Side-chain substitutions in a minibinder against a plasmid mobilization protein

The target is a plasmid mobilization protein from the Pseudomonas putida group.

Target sequence: MIDKKKDRKDKRITVRLTHGELRVLEKKIAEAGYKTVGAFIRDFVVNLKPQVKVGGDVVLVARELMALSSLVSSSAGKSELIKKIKEIDRINVGGAL

Starting binder sequence: SEEEIEEGIESLERIRERFRAAIEKALSKVEASGSNSPEAKLQKAFLDSLDEPGEAVFELVFEKLRQ

Predicted starting complex, target first:
Amino acid sequence: MIDKKKDRKDKRITVRLTHGELRVLEKKIAEAGYKTVGAFIRDFVVNLKPQVKVGGDVVLVARELMALSSLVSSSAGKSELIKKIKEIDRINVGGAL
Amino acid sequence: SEEEIEEGIESLERIRERFRAAIEKALSKVEASGSNSPEAKLQKAFLDSLDEPGEAVFELVFEKLRQ
């Protein structure tokens, strides 16, 4: 980031967690010495690499499903949907031969 | 064009199969570990939770392509 004004924390996300997920998050925050959940999450995003909790192929497919869901929610046309679908399908084709 | 739509549908079906296979493979790996740890339970719950929302997304995209 070049401009300090562009680095303002003016964006918000909302996530829903199960009770078990929340307990794990709270434990990690306390063990790491963070004062707030926001501080922990920002550091995790900027400074730590997320750990894959399930196989990498599950994460890839789940991420691409979220992208498709976003396109449908934004009323994307058939052409845009088909383009994205073919892109997702192509990612797995590299194992042929 | 109708040919492009059909190609998209075929690709979407392949992606749907990969989604199911990836979840089943990951579930088998968690079960084979034999762990009853809180982490293993969360992994299983996450994987189990993907099936219904994932199928709903596929069905919505199929509907859009076929209208």

Binding was never measured; every structure and outcome here is a computed prediction.

Is the Arg18→Pro mutant a better binder than the starting design? No, they are predicted to be on par. In the binder's first helix, Arg18 forms a salt bridge with target Asp89 and a hydrogen bond with Asn92. Proline gives up both and rests against target Val93. The pose shifts and binder Phe19 reaches target Val58 and Ala62, which may offset the losses. The starting design remains the parent sequence.

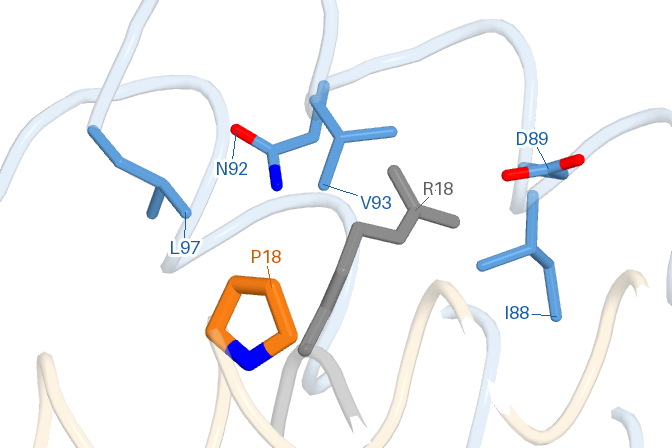
Arg18→Pro, with the old side chain in gray, the new one in orange, and target residues including Asp89, Asn92 and Val93 in blue. Throughout, dashed lines are the polar contacts of just the one model drawn; a bond that most other predictions lack is treated as absent in the text.

After Phe46→Tyr, how well does this binder bind? Better than before, according to the prediction. In the second helix, tyrosine keeps the ring's contact with target Val54 and adds Val52. Elsewhere, binder Ala22 meets target Val61, and binder Val61 meets target Val72. Broader nonpolar packing is a plausible reason for the gain, and Tyr46 joins the parent sequence.

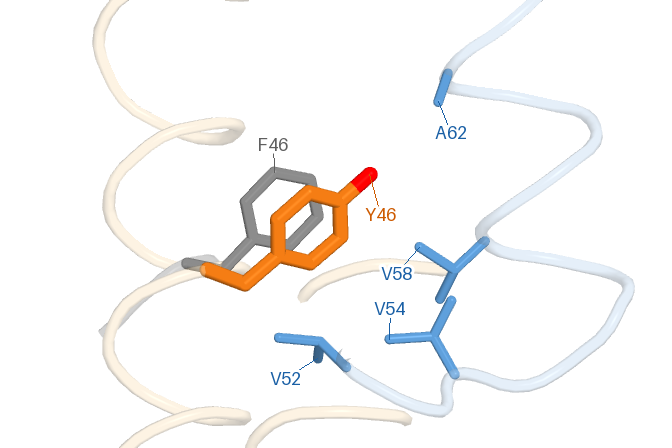
Phe46→Tyr beside target Val52, Val54, Val58 and Ala62.

What does Leu12→Phe do to the binder's affinity? It lowers the predicted affinity. Either side chain lies against target Ile85, but farther along the first helix, binder Ala22 parts from target Val61 and binder Lys25 loses its salt bridge to target Asp57. The bulkier ring may alter how the helix sits. Leu12 stays.

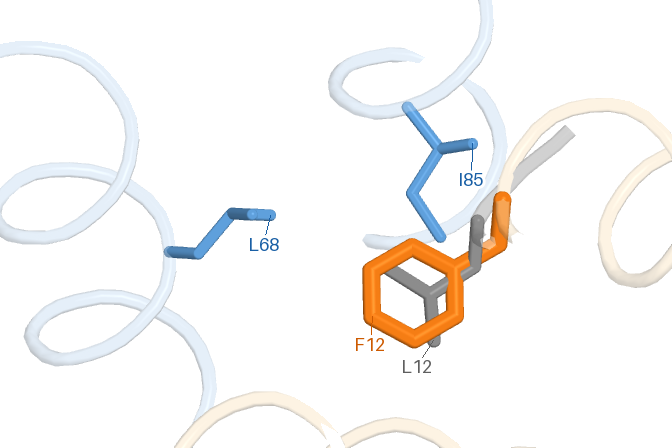
Leu12→Phe with target Leu68 and Ile85.

Does Arg18→Leu leave affinity intact? No, the computed affinity drops. In the current parent sequence, Arg18 pairs with target Glu64 and leans on Asn92. Leucine cannot form the salt bridge and only grazes target Asn92. Losing the charge is probably not the whole explanation, since proline was tolerated here in the starting design. The substitution is dropped.

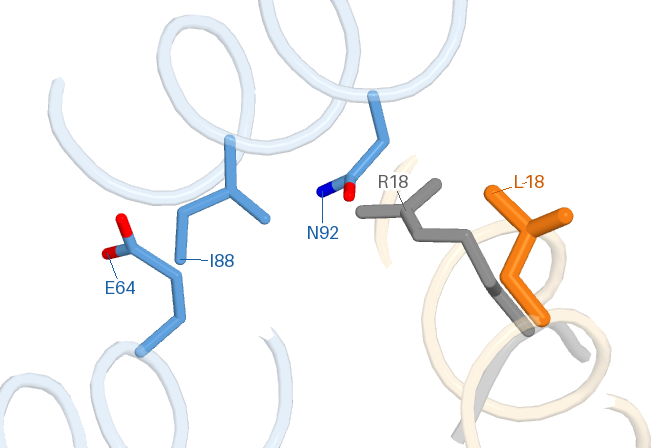
Arg18→Leu near target Glu64, Ile88 and Asn92.

If Ala22→Gly, Val57→Ala and Leu65→Thr went into the binder, would the complex be more or less stable? Less stable, as modelled. Gly22 loses alanine's packing against target Asp57 and Val61. In the second helix, Ala57 keeps target Leu65 but no longer reaches Leu68 or Ser69, while Thr65 preserves the contacts with target Lys78 and Ile82. The pose also shifts. Reduced nonpolar surface may be responsible, though no single substitution can be blamed. None is kept.

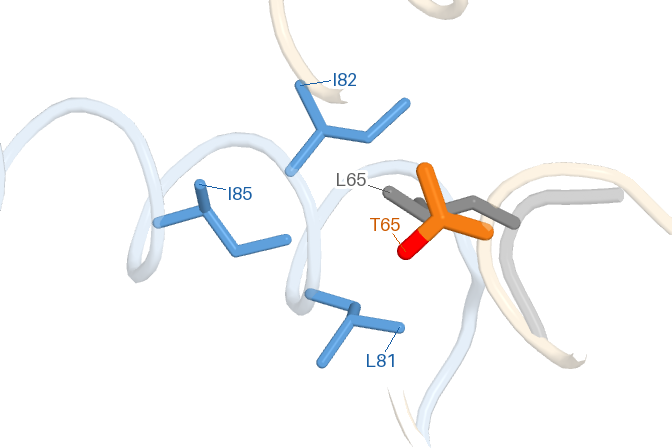
Leu65→Thr with target Leu81, Ile82 and Ile85, the old binder overlaid on the new pose.

Should the mutant with Glu4→Gln, Arg18→Pro and Leu47→Tyr be considered a gain-of-binding variant? No, it shows a large predicted loss. Binder position 4 remains marginal, and Tyr47 meets target Val58 as leucine did. Pro18 abandons target Glu64 and Asn92, and the binder settles differently. Proline can distort a helix, but its earlier neutral result suggests that the combination or the changed parent sequence matters. All three are discarded.

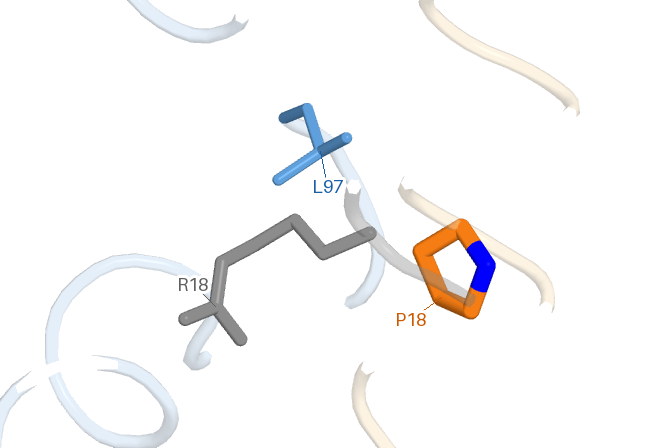
Arg18→Pro near target Leu97, with the old binder superimposed on the new pose.

Does Gln43→Met make a better binder than the parent sequence? No, it is predicted to make a poorer one. Gln43, in the second helix, hydrogen bonds to the backbone of target Lys53 in a loop. Methionine lacks the amide and lies against target Val54 instead, while binder Tyr46 loses target Val52. The polar link may help position the binder along this loop. Gln43 is retained.

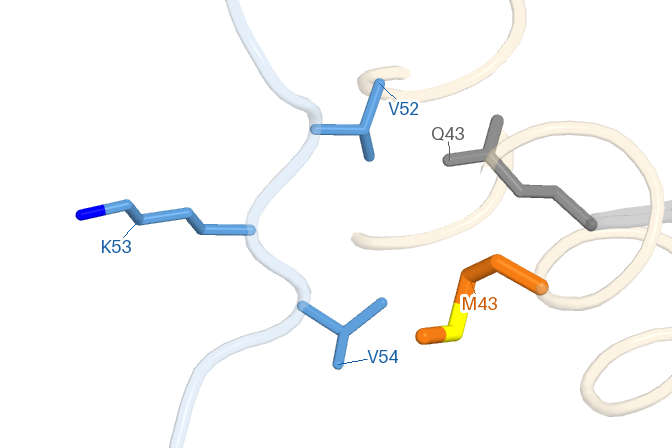
Gln43→Met beside target Val52, Lys53 and Val54.

With Glu39→Gln, Leu42→Ser and Lys64→Arg, how well does the binder bind? About as well as before, in the prediction. All three sit in the second helix. Position 39 has no lasting contact either way, and Ser42 loses leucine's packing against target Pro50. Arg64 keeps lysine's contacts with target Ala76 and Leu81, adding packing and a hydrogen bond to the backbone at Val72. Gain and loss may cancel, and the parent sequence stands.

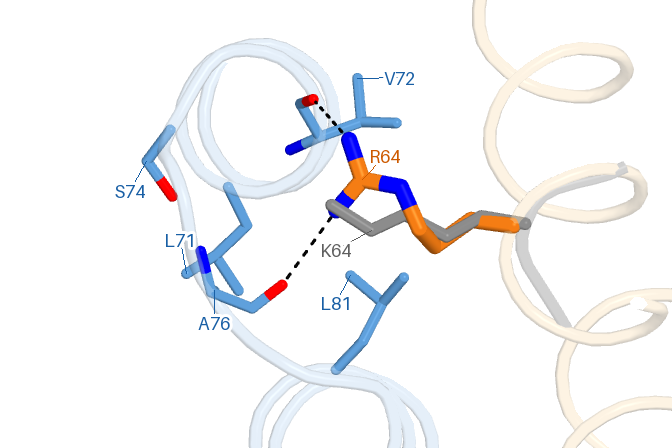
Lys64→Arg among target residues including Val72, Ala76 and Leu81.

What do Ile5→Thr, Glu7→Tyr and Leu47→Tyr do to affinity? Together they lower the computed affinity. Binder position 5 only brushes the target either way. Tyr7 still lies against target Lys86 but cannot form glutamate's salt bridge. Tyr47 adds contact with target Val54 and a hydrogen bond to the Gly55 backbone, while binder Tyr46 loses target Val52. The new contacts apparently fail to repay the losses, and the mutant is set aside.

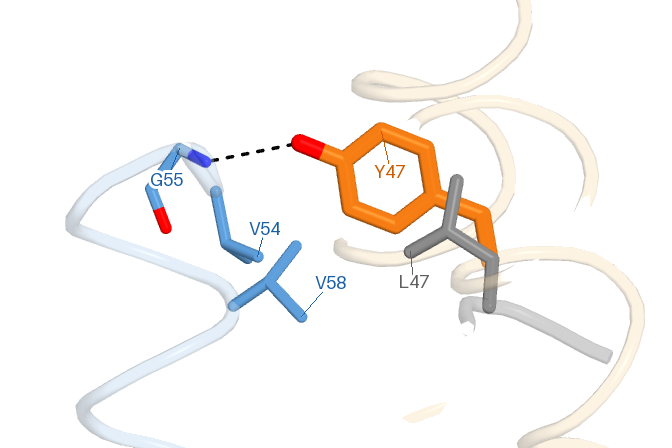
Leu47→Tyr with target Val54, Gly55 and Val58.

Is affinity intact after Glu7→Tyr, Val61→Trp and Lys64→Thr? No, predicted affinity falls sharply. Tyr7 loses hold of target Lys86, and the short Thr64 no longer bonds to the backbone of target Ala76. Trp61 keeps target Val72 and exchanges Leu81 for Leu68 and Ile85. Binder Ser11 also loses its hydrogen bond to target Asp89. Missing polar links and the large ring could both contribute. Nothing is carried forward.

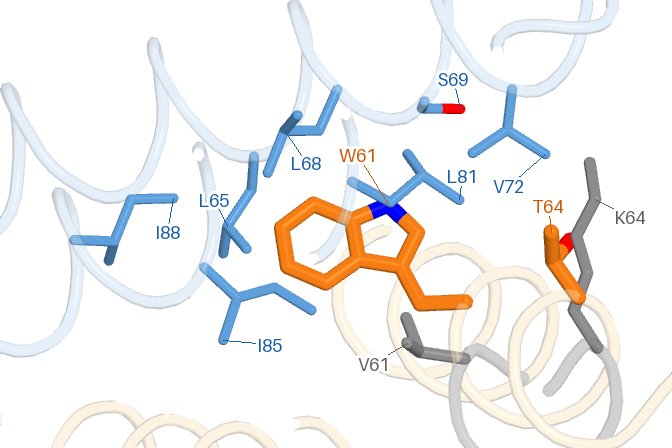
Val61→Trp and Lys64→Thr amid target residues including Leu68, Val72, Leu81 and Ile85.

Would Lys25→Arg, Gln43→Met and Leu60→Met make the complex more or less stable? It is expected to be less stable. Arg25 preserves the salt bridge to target Asp57, and Met60 only skims the target, much as leucine did. Met43 again trades the bond to the target Lys53 backbone for contact with Val54, and binder Tyr46 loses both target Val52 and Val54. Met43 is the likeliest cause, having been unfavorable alone. The parent sequence is unchanged.

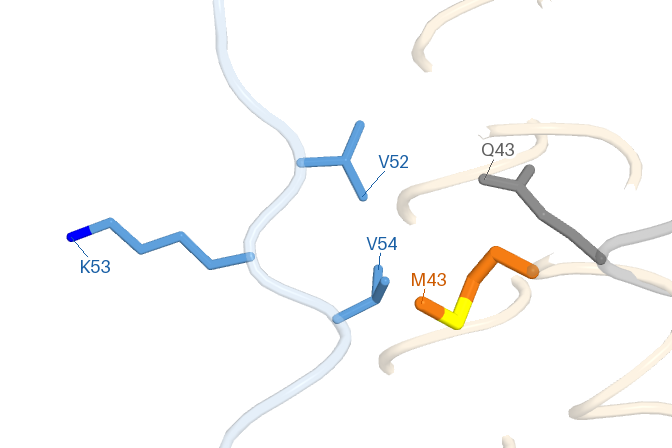
Gln43→Met in this mutant, with target Val52, Lys53 and Val54.

Does the combination of Arg18→Tyr, Ala26→Asn and Glu39→Asn count as a gain-of-binding variant? Yes, it is predicted to gain binding. Tyr18 surrenders the salt bridge to target Glu64, but spreads across target Asp57, Val61, Asn92 and Val93 and hydrogen bonds to the Asn92 backbone. Where Ala26 hardly reached target Val58, asparagine packs against it and hydrogen bonds to target Asp57 and the Gly55 backbone. Asn39 merely grazes target Gln51. The contacts point to the two first-helix substitutions, though neither is tested alone. All three enter the parent sequence.

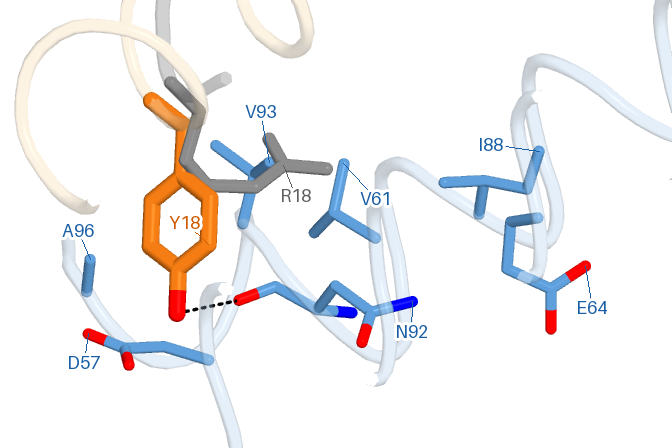
Arg18→Tyr among target residues including Asp57, Val61, Glu64, Asn92 and Val93.

Is the mutant carrying Gly8→Ala, Lys25→Glu and Gln67→Asn a better binder than this parent sequence? No, it is modelled as a poorer one. Ala8 gains packing against target Ile82, but Glu25 replaces a salt bridge with a negative charge beside the equally negative target Asp57. At the binder's tail, Asn67 loses a backbone hydrogen bond to target Lys78. Charge repulsion is a reasonable suspect, though it is not isolated. None is adopted.

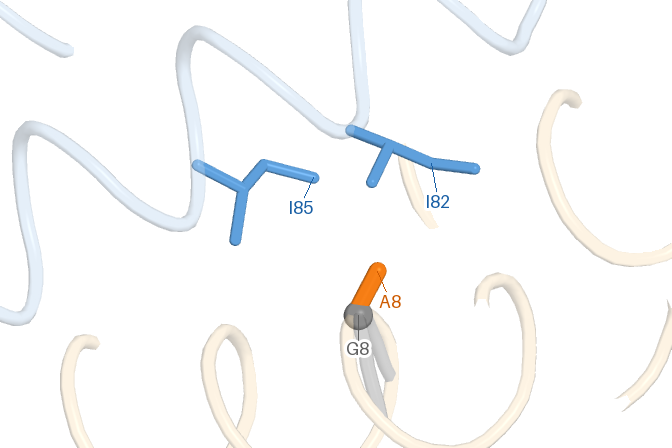
Gly8→Ala with target Ile82 and Ile85, the old binder overlaid on the new pose.

How well does the binder bind after Phe19→Arg? It is predicted to bind about as well as before. From the first helix, Phe19 contacts target Val61, Ala62 and Leu65. Arginine keeps target Val61 and Leu65, perhaps because the nonpolar stretch of its side chain partly replaces the ring. Phe19 stays in the parent sequence.

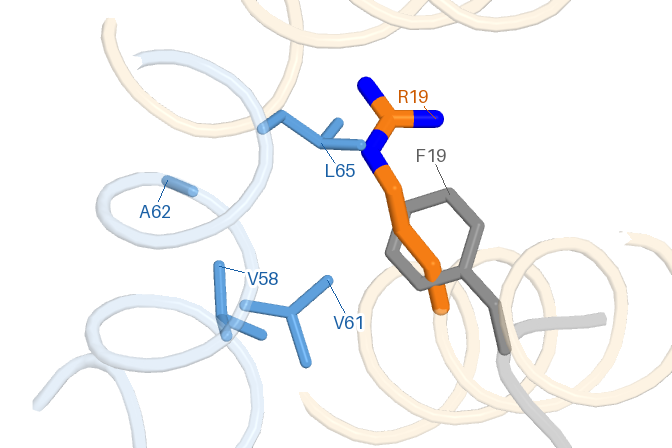
Phe19→Arg facing target Val58, Val61, Ala62 and Leu65.

What does Leu12→Pro do to affinity? It greatly lowers the predicted affinity. Leu12 rests against target Ile85, whereas the proline mutant cannot be placed reliably on the target, so its contacts are unknown. Proline lacks the backbone amide hydrogen that helical bonding uses and may disrupt the first helix at this point. Leucine is kept.

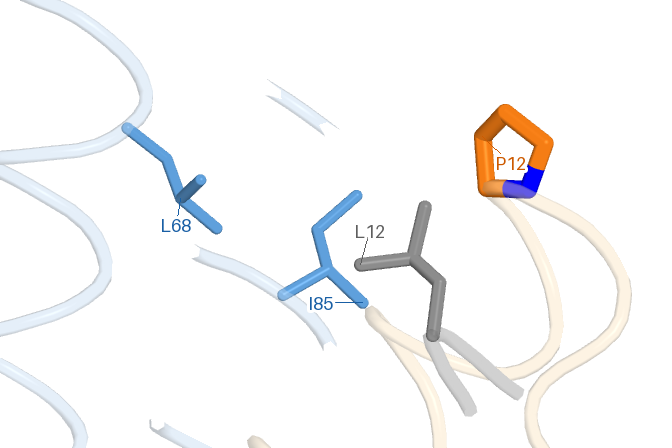
Leu12→Pro with target Leu68 and Ile85, the mutant superimposed on the parent sequence's pose.

Does Lys64→Arg alone leave affinity where it was? No, the predicted affinity increases. In this parent sequence, Lys64 simply lies against target Leu81. Arginine keeps that contact and hydrogen bonds to the backbone of target Ala76, probably helped by its longer reach and additional donors. Binder Phe19 and Ile23 also gain contact with target Val58. The earlier neutral mutant containing Arg64 had other substitutions and a different parent sequence, so context seems to matter. Arg64 is carried forward.

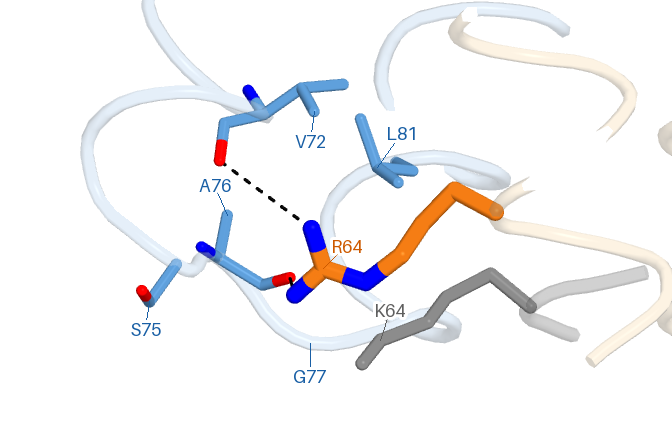
Lys64→Arg beside target Val72, Ser75, Ala76, Gly77 and Leu81.

The best design overall carries Arg18→Tyr, Ala26→Asn, Glu39→Asn, Phe46→Tyr and Lys64→Arg. It is predicted to bind far better than the starting design, with a confidently modelled interface.

Final binder sequence: SEEEIEEGIESLERIREYFRAAIEKNLSKVEASGSNSPNAKLQKAYLDSLDEPGEAVFELVFERLRQ

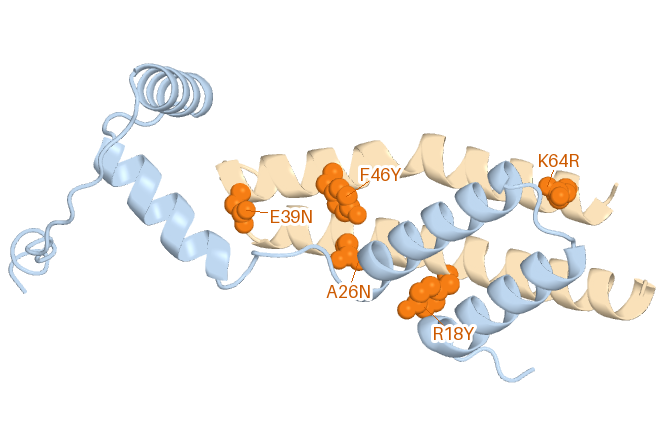
The final complex, with the target in pale blue, the binder in pale orange, and side chains that differ from the start as orange spheres.

What does this target want from a binder? The predictions favor nonpolar side chains along its helices: binder Leu12 and Ile15 against target Ile85, and binder Phe19, Val57 and Phe58 against target Leu65, although position 19 tolerates arginine. They favor tyrosine at binder position 46, beside target Val54, and arginine at 64, within reach of the target Ala76 backbone. Binder Tyr18 and Asn26, favored as part of a group, likewise combine packing with hydrogen bonds to the target's backbone. Complementary charges accompany these contacts, with binder Glu7, Arg14 and Lys25 facing target Lys86, Asp89 and Asp57, respectively.

In the binder, the predictions disfavor proline or phenylalanine at 12, leucine at 18 and methionine at 43. With less certainty, because the substitutions came in groups, they also argue against a negative charge at 25, tyrosine at 7 or 47, tryptophan at 61, and smaller side chains at 22, 57 and 64.